Interviewer: The target is the bacterial abortive infection protein AbiGI.

Target sequence: MNYIAELTDIAREHGGIIETKVAAQRGISKAMLYKLCKANKIQRIVKGQYILPDELEDELLSISRRSAQIVFSHETALFLHGISDRTPFEHTITAPSGCIPSAAIKAECKVYYIKPELFTLGRTEKKTPAGNLVPCYDLERTICDCVRSRNKLGTETFLTALKLYAASPKKDLNKLNSYAKQMRVANVLRQYLEVLL

Starting minibinder: MIRITFFPIRRVTAKVIEKAVKPVHNFAEESPEPLEIELFVFKDGEIEEPKELEGIEIKGISYDENGNLVYDLEYEGRKVRVRIIRLKN

The predicted pose of the binder on its target:
Amino acid sequence: MNYIAELTDIAREHGGIIETKVAAQRGISKAMLYKLCKANKIQRIVKGQYILPDELEDELLSISRRSAQIVFSHETALFLHGISDRTPFEHTITAPSGCIPSAAIKAECKVYYIKPELFTLGRTEKKTPAGNLVPCYDLERTICDCVRSRNKLGTETFLTALKLYAASPKKDLNKLNSYAKQMRVANVLRQYLEVLL
Amino acid sequence: MIRITFFPIRRVTAKVIEKAVKPVHNFAEESPEPLEIELFVFKDGEIEEPKELEGIEIKGISYDENGNLVYDLEYEGRKVRVRIIRLKN
Repeated sequence: MNYIAELTDIAREHGGIIETKVAAQRGISKAMLYKLCKANKIQRIVKGQYILPDELEDELLSISRRSAQIVFSHETALFLHGISDRTPFEHTITAPSGCIPSAAIKAECKVYYIKPELFTLGRTEKKTPAGNLVPCYDLERTICDCVRSRNKLGTETFLTALKLYAASPKKDLNKLNSYAKQMRVANVLRQYLEVLL
Repeated sequence: MIRITFFPIRRVTAKVIEKAVKPVHNFAEESPEPLEIELFVFKDGEIEEPKELEGIEIKGISYDENGNLVYDLEYEGRKVRVRIIRLKN
């Protein structure tokens, strides 16, 4: 078996990331991955994830593969929707209350929590700058999240997001109102939008 | 200016630069703004200095005031700057 050729195929099929569980399905053991890493044939990103030496790491993809109970939200969702113009210094995720992300995720991300019944509201997928799909809240849910968490966001960031949303041709005010009612932020959101619209 | 940052890599080649430029252009396709892409490289990493990039026009190769290698590129009609930053530690 040509291990590097197989790992190259795995990387190509999985956004540049070689997961230990995927390698095992292809007959490549954890011990072999450890040997190849020690030989500098692959590099470890985090537990269970490797990349080839000349691969660009997609950090958002790496984070998303560590748990099915996280969705990119707030500042990172604003970035993925094109509202902010640079890679956030710290990525932001939402998890359902009672589902505690791993210590590694909490060390790398700012974590927001939401009632489990609201966790899936507005969940979709967005392409990262590297071209991979990751779970992310849609635009309207993201705006509602920003309103809900406005005390944790900078005032300028929060208001800029609302202004750009108000000007966006992609806005869906009916969807926004529906989400805002379910998330109990409709009155606050309406006050801001009345000034902007 | 749209600024996209990639985490450190051990070897910067023509293919690495191409892998950064093309998907980032698509990611930002709804904005007419110039792109700046920051590629960090490990202190002991290698930086090739390719003179050709497949499908991408090189307008200039220079060094910034901090000594970082800079590519001024044009891709699909958009100005793209790639800055290659060697980590100090």

Designer: All structures and effects here come from prediction, not measurement, and real binding may differ.

Interviewer: Is the P23A, E33L variant predicted to strengthen or weaken binding?

Designer: To strengthen it, so it becomes the current lead. In the binder's first helix, Ala23 touches target Ala130 as proline did. Loop residue Glu33 sat near the target's like-charged Asp85, while leucine makes no lasting contact. Less repulsion or a more regular helix could explain the gain.

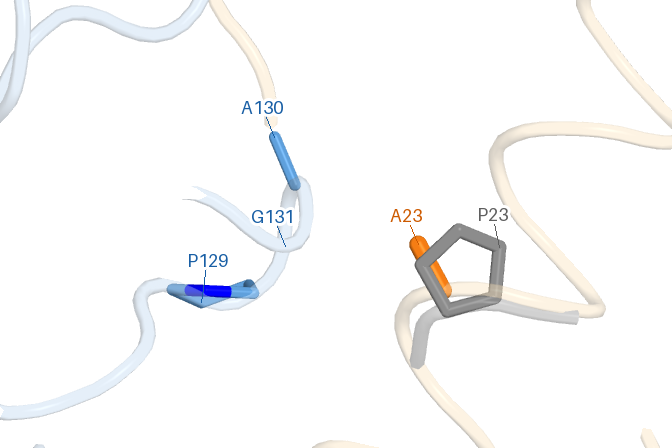
P23A beside target Pro129, Ala130 and Gly131, with the old side chain gray, the new one orange and target residues blue. Each close-up shows one of several predicted models, with close polar atoms joined by dashes; only those that persist from model to model count as bonds in the text.

Interviewer: Does R3E reduce affinity?

Designer: No, predicted affinity holds steady, and Arg3 stays. Glutamate turns a like-charge encounter with target Arg86 into a salt bridge. Both residues hydrogen-bond backbone to backbone with target Asp85 and Thr87, so this strand pairing probably matters more than charge.

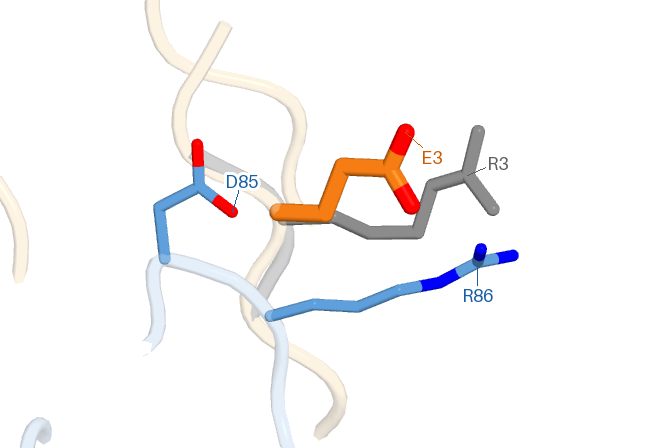
R3E with target Asp85 and Arg86.

Interviewer: What is the expected affinity change for F7E with F27V?

Designer: A large decrease, with no reliable binding arrangement. In the current lead, helix residue Phe27 rests against target Phe79, Leu80, Lys127, Thr128 and Pro129, and loop residue Phe7 against target Glu57 and Glu59. Valine may underfill the first site, and glutamate may be repelled at the second.

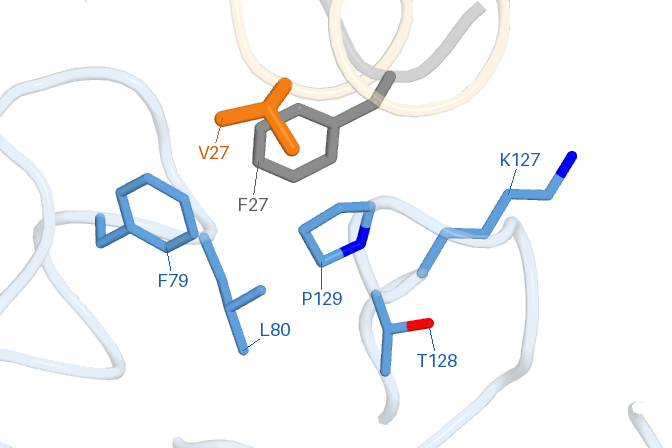
F27V with target Phe79, Leu80, Lys127, Thr128 and Pro129.

Interviewer: Should I4M with F7W strengthen or weaken binding?

Designer: It is predicted to weaken it greatly. On the binder's first strand, Met4 retains isoleucine's contacts with target Phe79 and Pro129. Trp7 hydrogen-bonds to target Glu59 but leaves Glu57. Binder Phe6, Lys19 and Ala20 also lose contacts, suggesting that either mutation may disturb the wider fit.

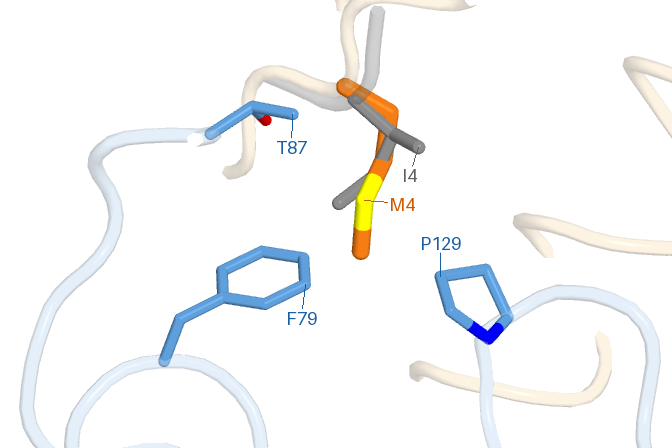
I4M with target Phe79, Thr87 and Pro129.

Interviewer: Does F27L with F42N reduce affinity?

Designer: Yes, predicted affinity drops sharply. Of the patch Phe27 covered, leucine reaches only target Pro129, and binder Glu30 loses its salt bridge to target Lys170. Asn42 gives up just a glancing loop contact with target Gln43, so I suspect mainly the missing ring at 27.

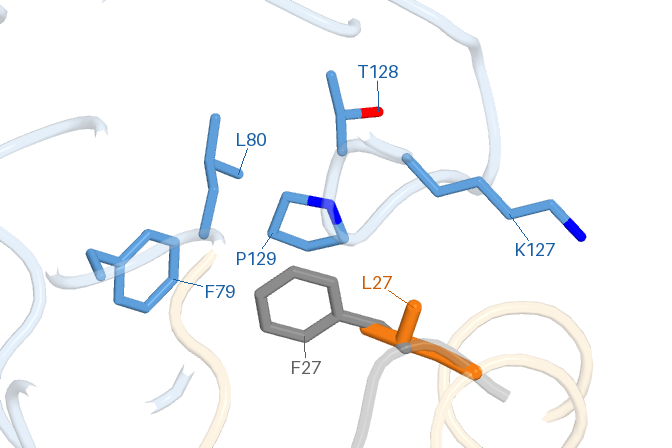
F27L with target Phe79, Leu80, Lys127, Thr128 and Pro129.

Interviewer: What change is expected from I4N with A20T?

Designer: A large loss of affinity, and the model cannot place the binder convincingly. Polar asparagine seems a poor substitute for Ile4 against target Phe79 and Pro129. Threonine may also crowd target Leu56, which the helix's small Ala20 touches.

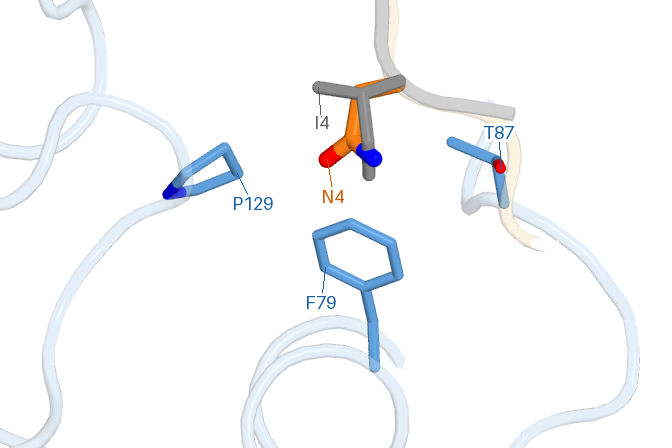
I4N with target Phe79, Thr87 and Pro129.

Interviewer: Is F7Q with A23R predicted to strengthen or weaken binding?

Designer: Neither, so the current lead stands. Gln7 still lies against target Glu57 and Glu59, suggesting that a ring is dispensable there. Arg23 keeps target Ala130 and adds a salt bridge to Glu55, perhaps offset by binder Arg11 losing its bridge to target Asp54.

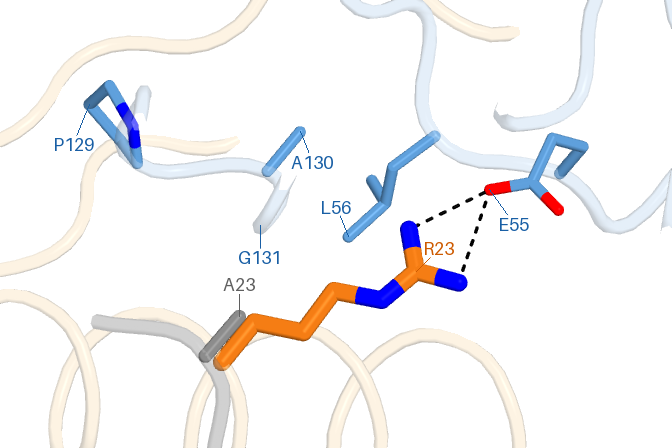
A23R with target Glu55, Leu56, Pro129, Ala130 and Gly131.

Interviewer: Does A28R reduce affinity?

Designer: No, predicted affinity rises, and this becomes the current lead. Loop residue Ala28 had no persistent target contact. Arginine reaches across to hydrogen-bond with the backbone of target Phe79 and Ser84, touch Gly82 and form a salt bridge with Asp85. Its long, positive side chain seems well suited to this cluster of oxygens.

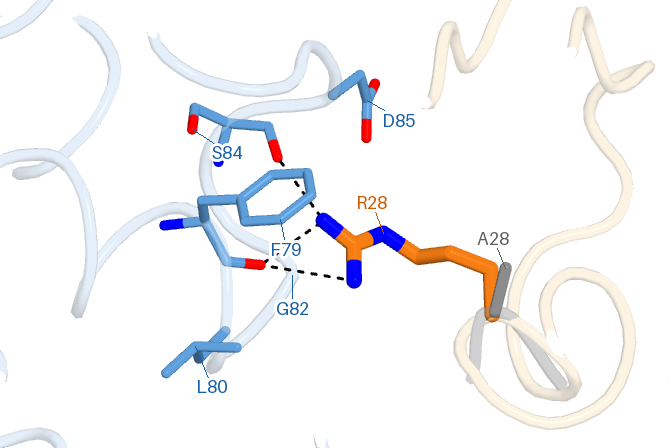
A28R with target Phe79, Leu80, Gly82, Ser84 and Asp85.

Interviewer: What affinity change is expected for V41T?

Designer: None to speak of, so it is not adopted. Neither residue engages the target from the binder's second strand. Binder Arg28 shifts its hydrogen bonding to target Gly82, and Glu30 loses its salt bridge, apparently at little cost.

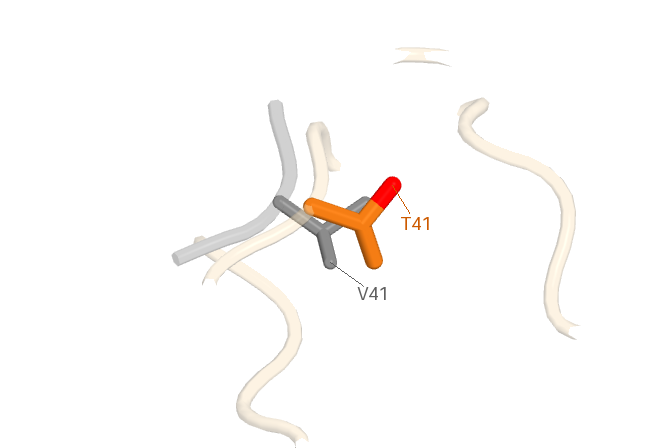
V41T, with no target residue close enough to draw.

Interviewer: Would F40Y strengthen or weaken binding?

Designer: Neither; predicted binding stays about the same, and Phe40 remains. This second-strand position has no regular target contact with either ring, so the added hydroxyl presumably finds no partner there.

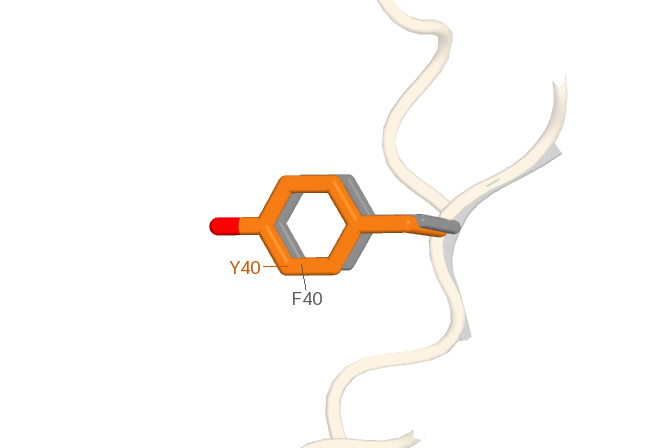
F40Y, with no target residue near enough to show.

Interviewer: Does A20E with A23V reduce affinity?

Designer: Yes, severely in the prediction, which yields no trustworthy complex. These helix alanines touch target Leu56 and Ala130, respectively. Glutamate would put bulk and charge against a leucine, and branched valine is less suited to helices. Arginine was tolerated at 23, so size alone there is an unlikely cause.

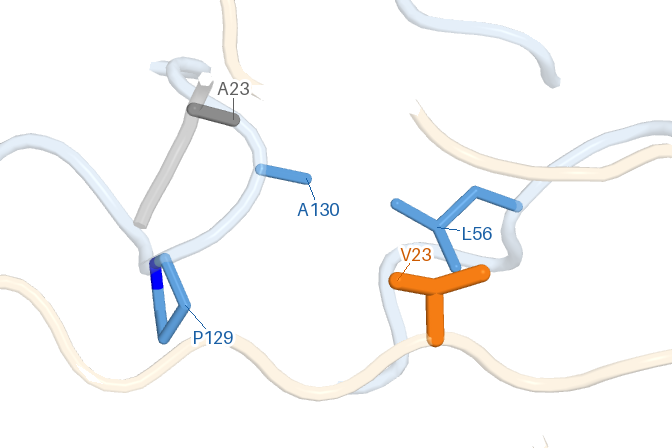
A23V laid onto the earlier design's pose, with target Leu56, Pro129 and Ala130.

Interviewer: What is the expected affinity change for I4M with R10H?

Designer: A large decrease. Met4 holds target Phe79 but loses Pro129, as does binder Phe6. Loop residue His10 touches target Gln43 as arginine did, yet its neighbour Arg11 loses a backbone hydrogen bond to target Pro53. Both Met4 variants fare badly, which casts suspicion on methionine without isolating it.

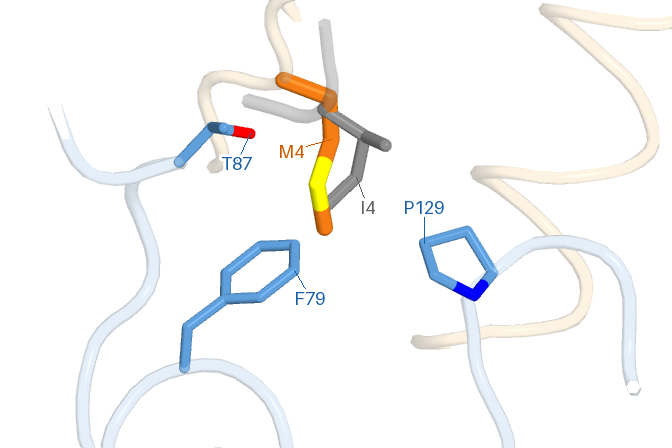
I4M with target Phe79, Thr87 and Pro129.

Interviewer: Is F7Y with F42Y predicted to strengthen or weaken binding?

Designer: Neither, and the current lead is unchanged. Tyr7 preserves the contacts with target Glu57 and Glu59, while Tyr42 drops the faint one with Gln43. Both loop positions appear to tolerate a hydroxyl.

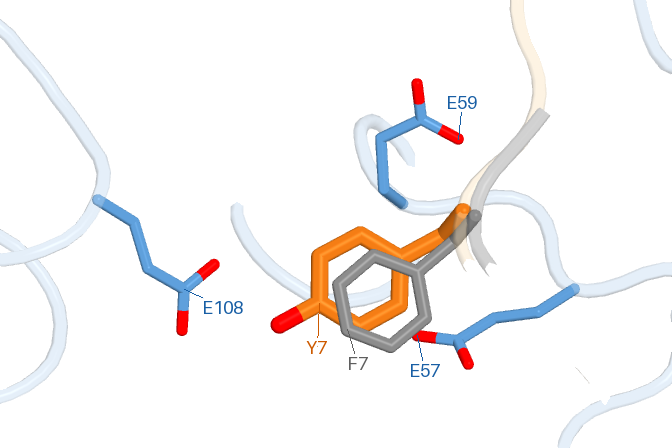
F7Y with target Glu57, Glu59 and Glu108.

Interviewer: Does F6Y with E30D reduce affinity?

Designer: Yes, predicted affinity falls. Strand residue Phe6 touched target Leu56 and Pro129; tyrosine keeps Leu56 but hydrogen-bonds to Pro129's backbone instead. In the loop, the shorter Asp30 loses the salt bridge to target Lys170, and binder Arg28 loses its hydrogen bonds to target Phe79 and Ser84. V41T shed those same Glu30 and Arg28 links harmlessly, so the hydroxyl may share the blame.

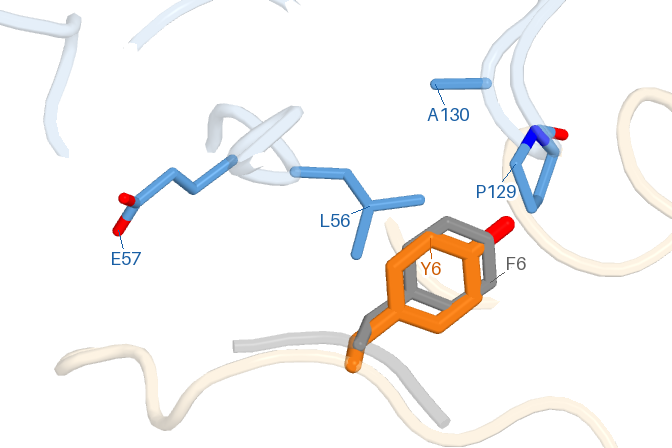
F6Y with target Leu56, Glu57, Pro129 and Ala130.

Interviewer: What affinity change is expected for T5Y with R10N?

Designer: A decrease. Tyr5 keeps the strand's contacts with target Thr87 and adds a hydrogen bond to Pro88's backbone. Asn10 stays against target Gln43 and gains a hydrogen bond to it. However, binder Arg11 again loses its backbone bond to target Pro53, hinting that Arg10 helps position this loop.

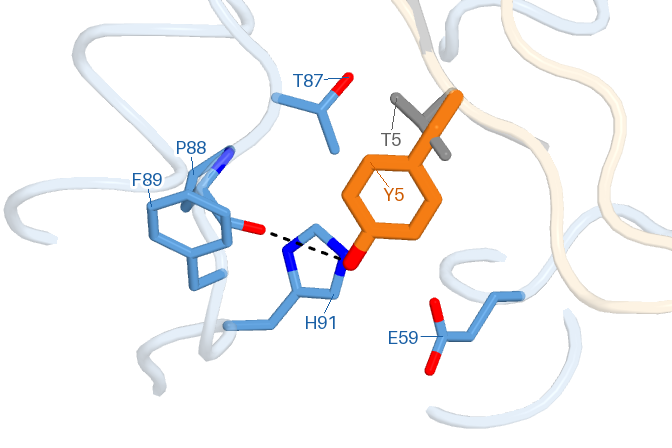
T5Y with target Glu59, Thr87, Pro88, Phe89 and His91.

Interviewer: Should F7P with V41T strengthen or weaken binding?

Designer: It is predicted to strengthen it, and both mutations enter the current lead. Pro7 touches target Glu57 and Glu59 as phenylalanine did, and Thr41 stays clear of the target. V41T alone changed little, which points to proline. The contacts do not explain the gain, though proline may stiffen the loop.

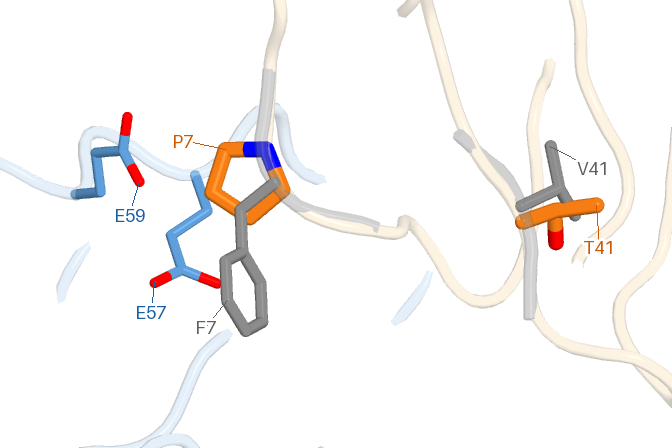
The F7P, V41T variant with target Glu57 and Glu59.

Interviewer: Which design is best overall?

Designer: That last one, carrying F7P, P23A, A28R, E33L and V41T. It is predicted to bind far better than the starting design, with a confidently modelled interface.

Final sequence: MIRITFPPIRRVTAKVIEKAVKAVHNFREESPLPLEIELFTFKDGEIEEPKELEGIEIKGISYDENGNLVYDLEYEGRKVRVRIIRLKN

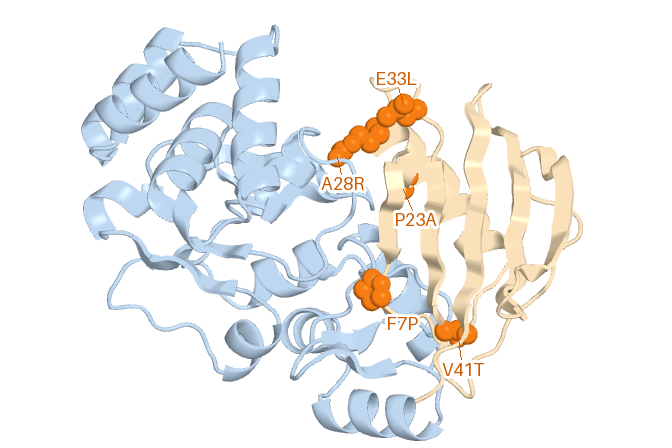
The final complex, with the target pale blue, the binder pale orange and side chains that differ from the start as orange spheres.

Interviewer: What does this target want from a binder?

Designer: The predictions favor a strand whose backbone pairs with target Asp85 and Thr87 through binder positions 3 and 5. Beside it, they favor hydrophobic cover for target Phe79, Pro129 and Leu56, supplied by Ile4, Phe6, a small Ala20 and the broad ring of Phe27.

Around that core, they favor arginine at 28 reaching target Asp85 and nearby backbone oxygens, proline at 7, alanine at 23 and an uncharged residue at 33. Arg10 and Arg11 seem worth keeping beside target Pro53 and Asp54, as does Glu30 near Lys170. Binder positions 40 and 41 tolerate conservative changes.

They argue against shrinking Phe27, replacing Ile4, enlarging Ala20 or adding a hydroxyl to Phe6, though each warning rests on paired mutations. An extra salt bridge or hydrogen bond does not by itself ensure better predicted binding, especially when neighbouring contacts slip.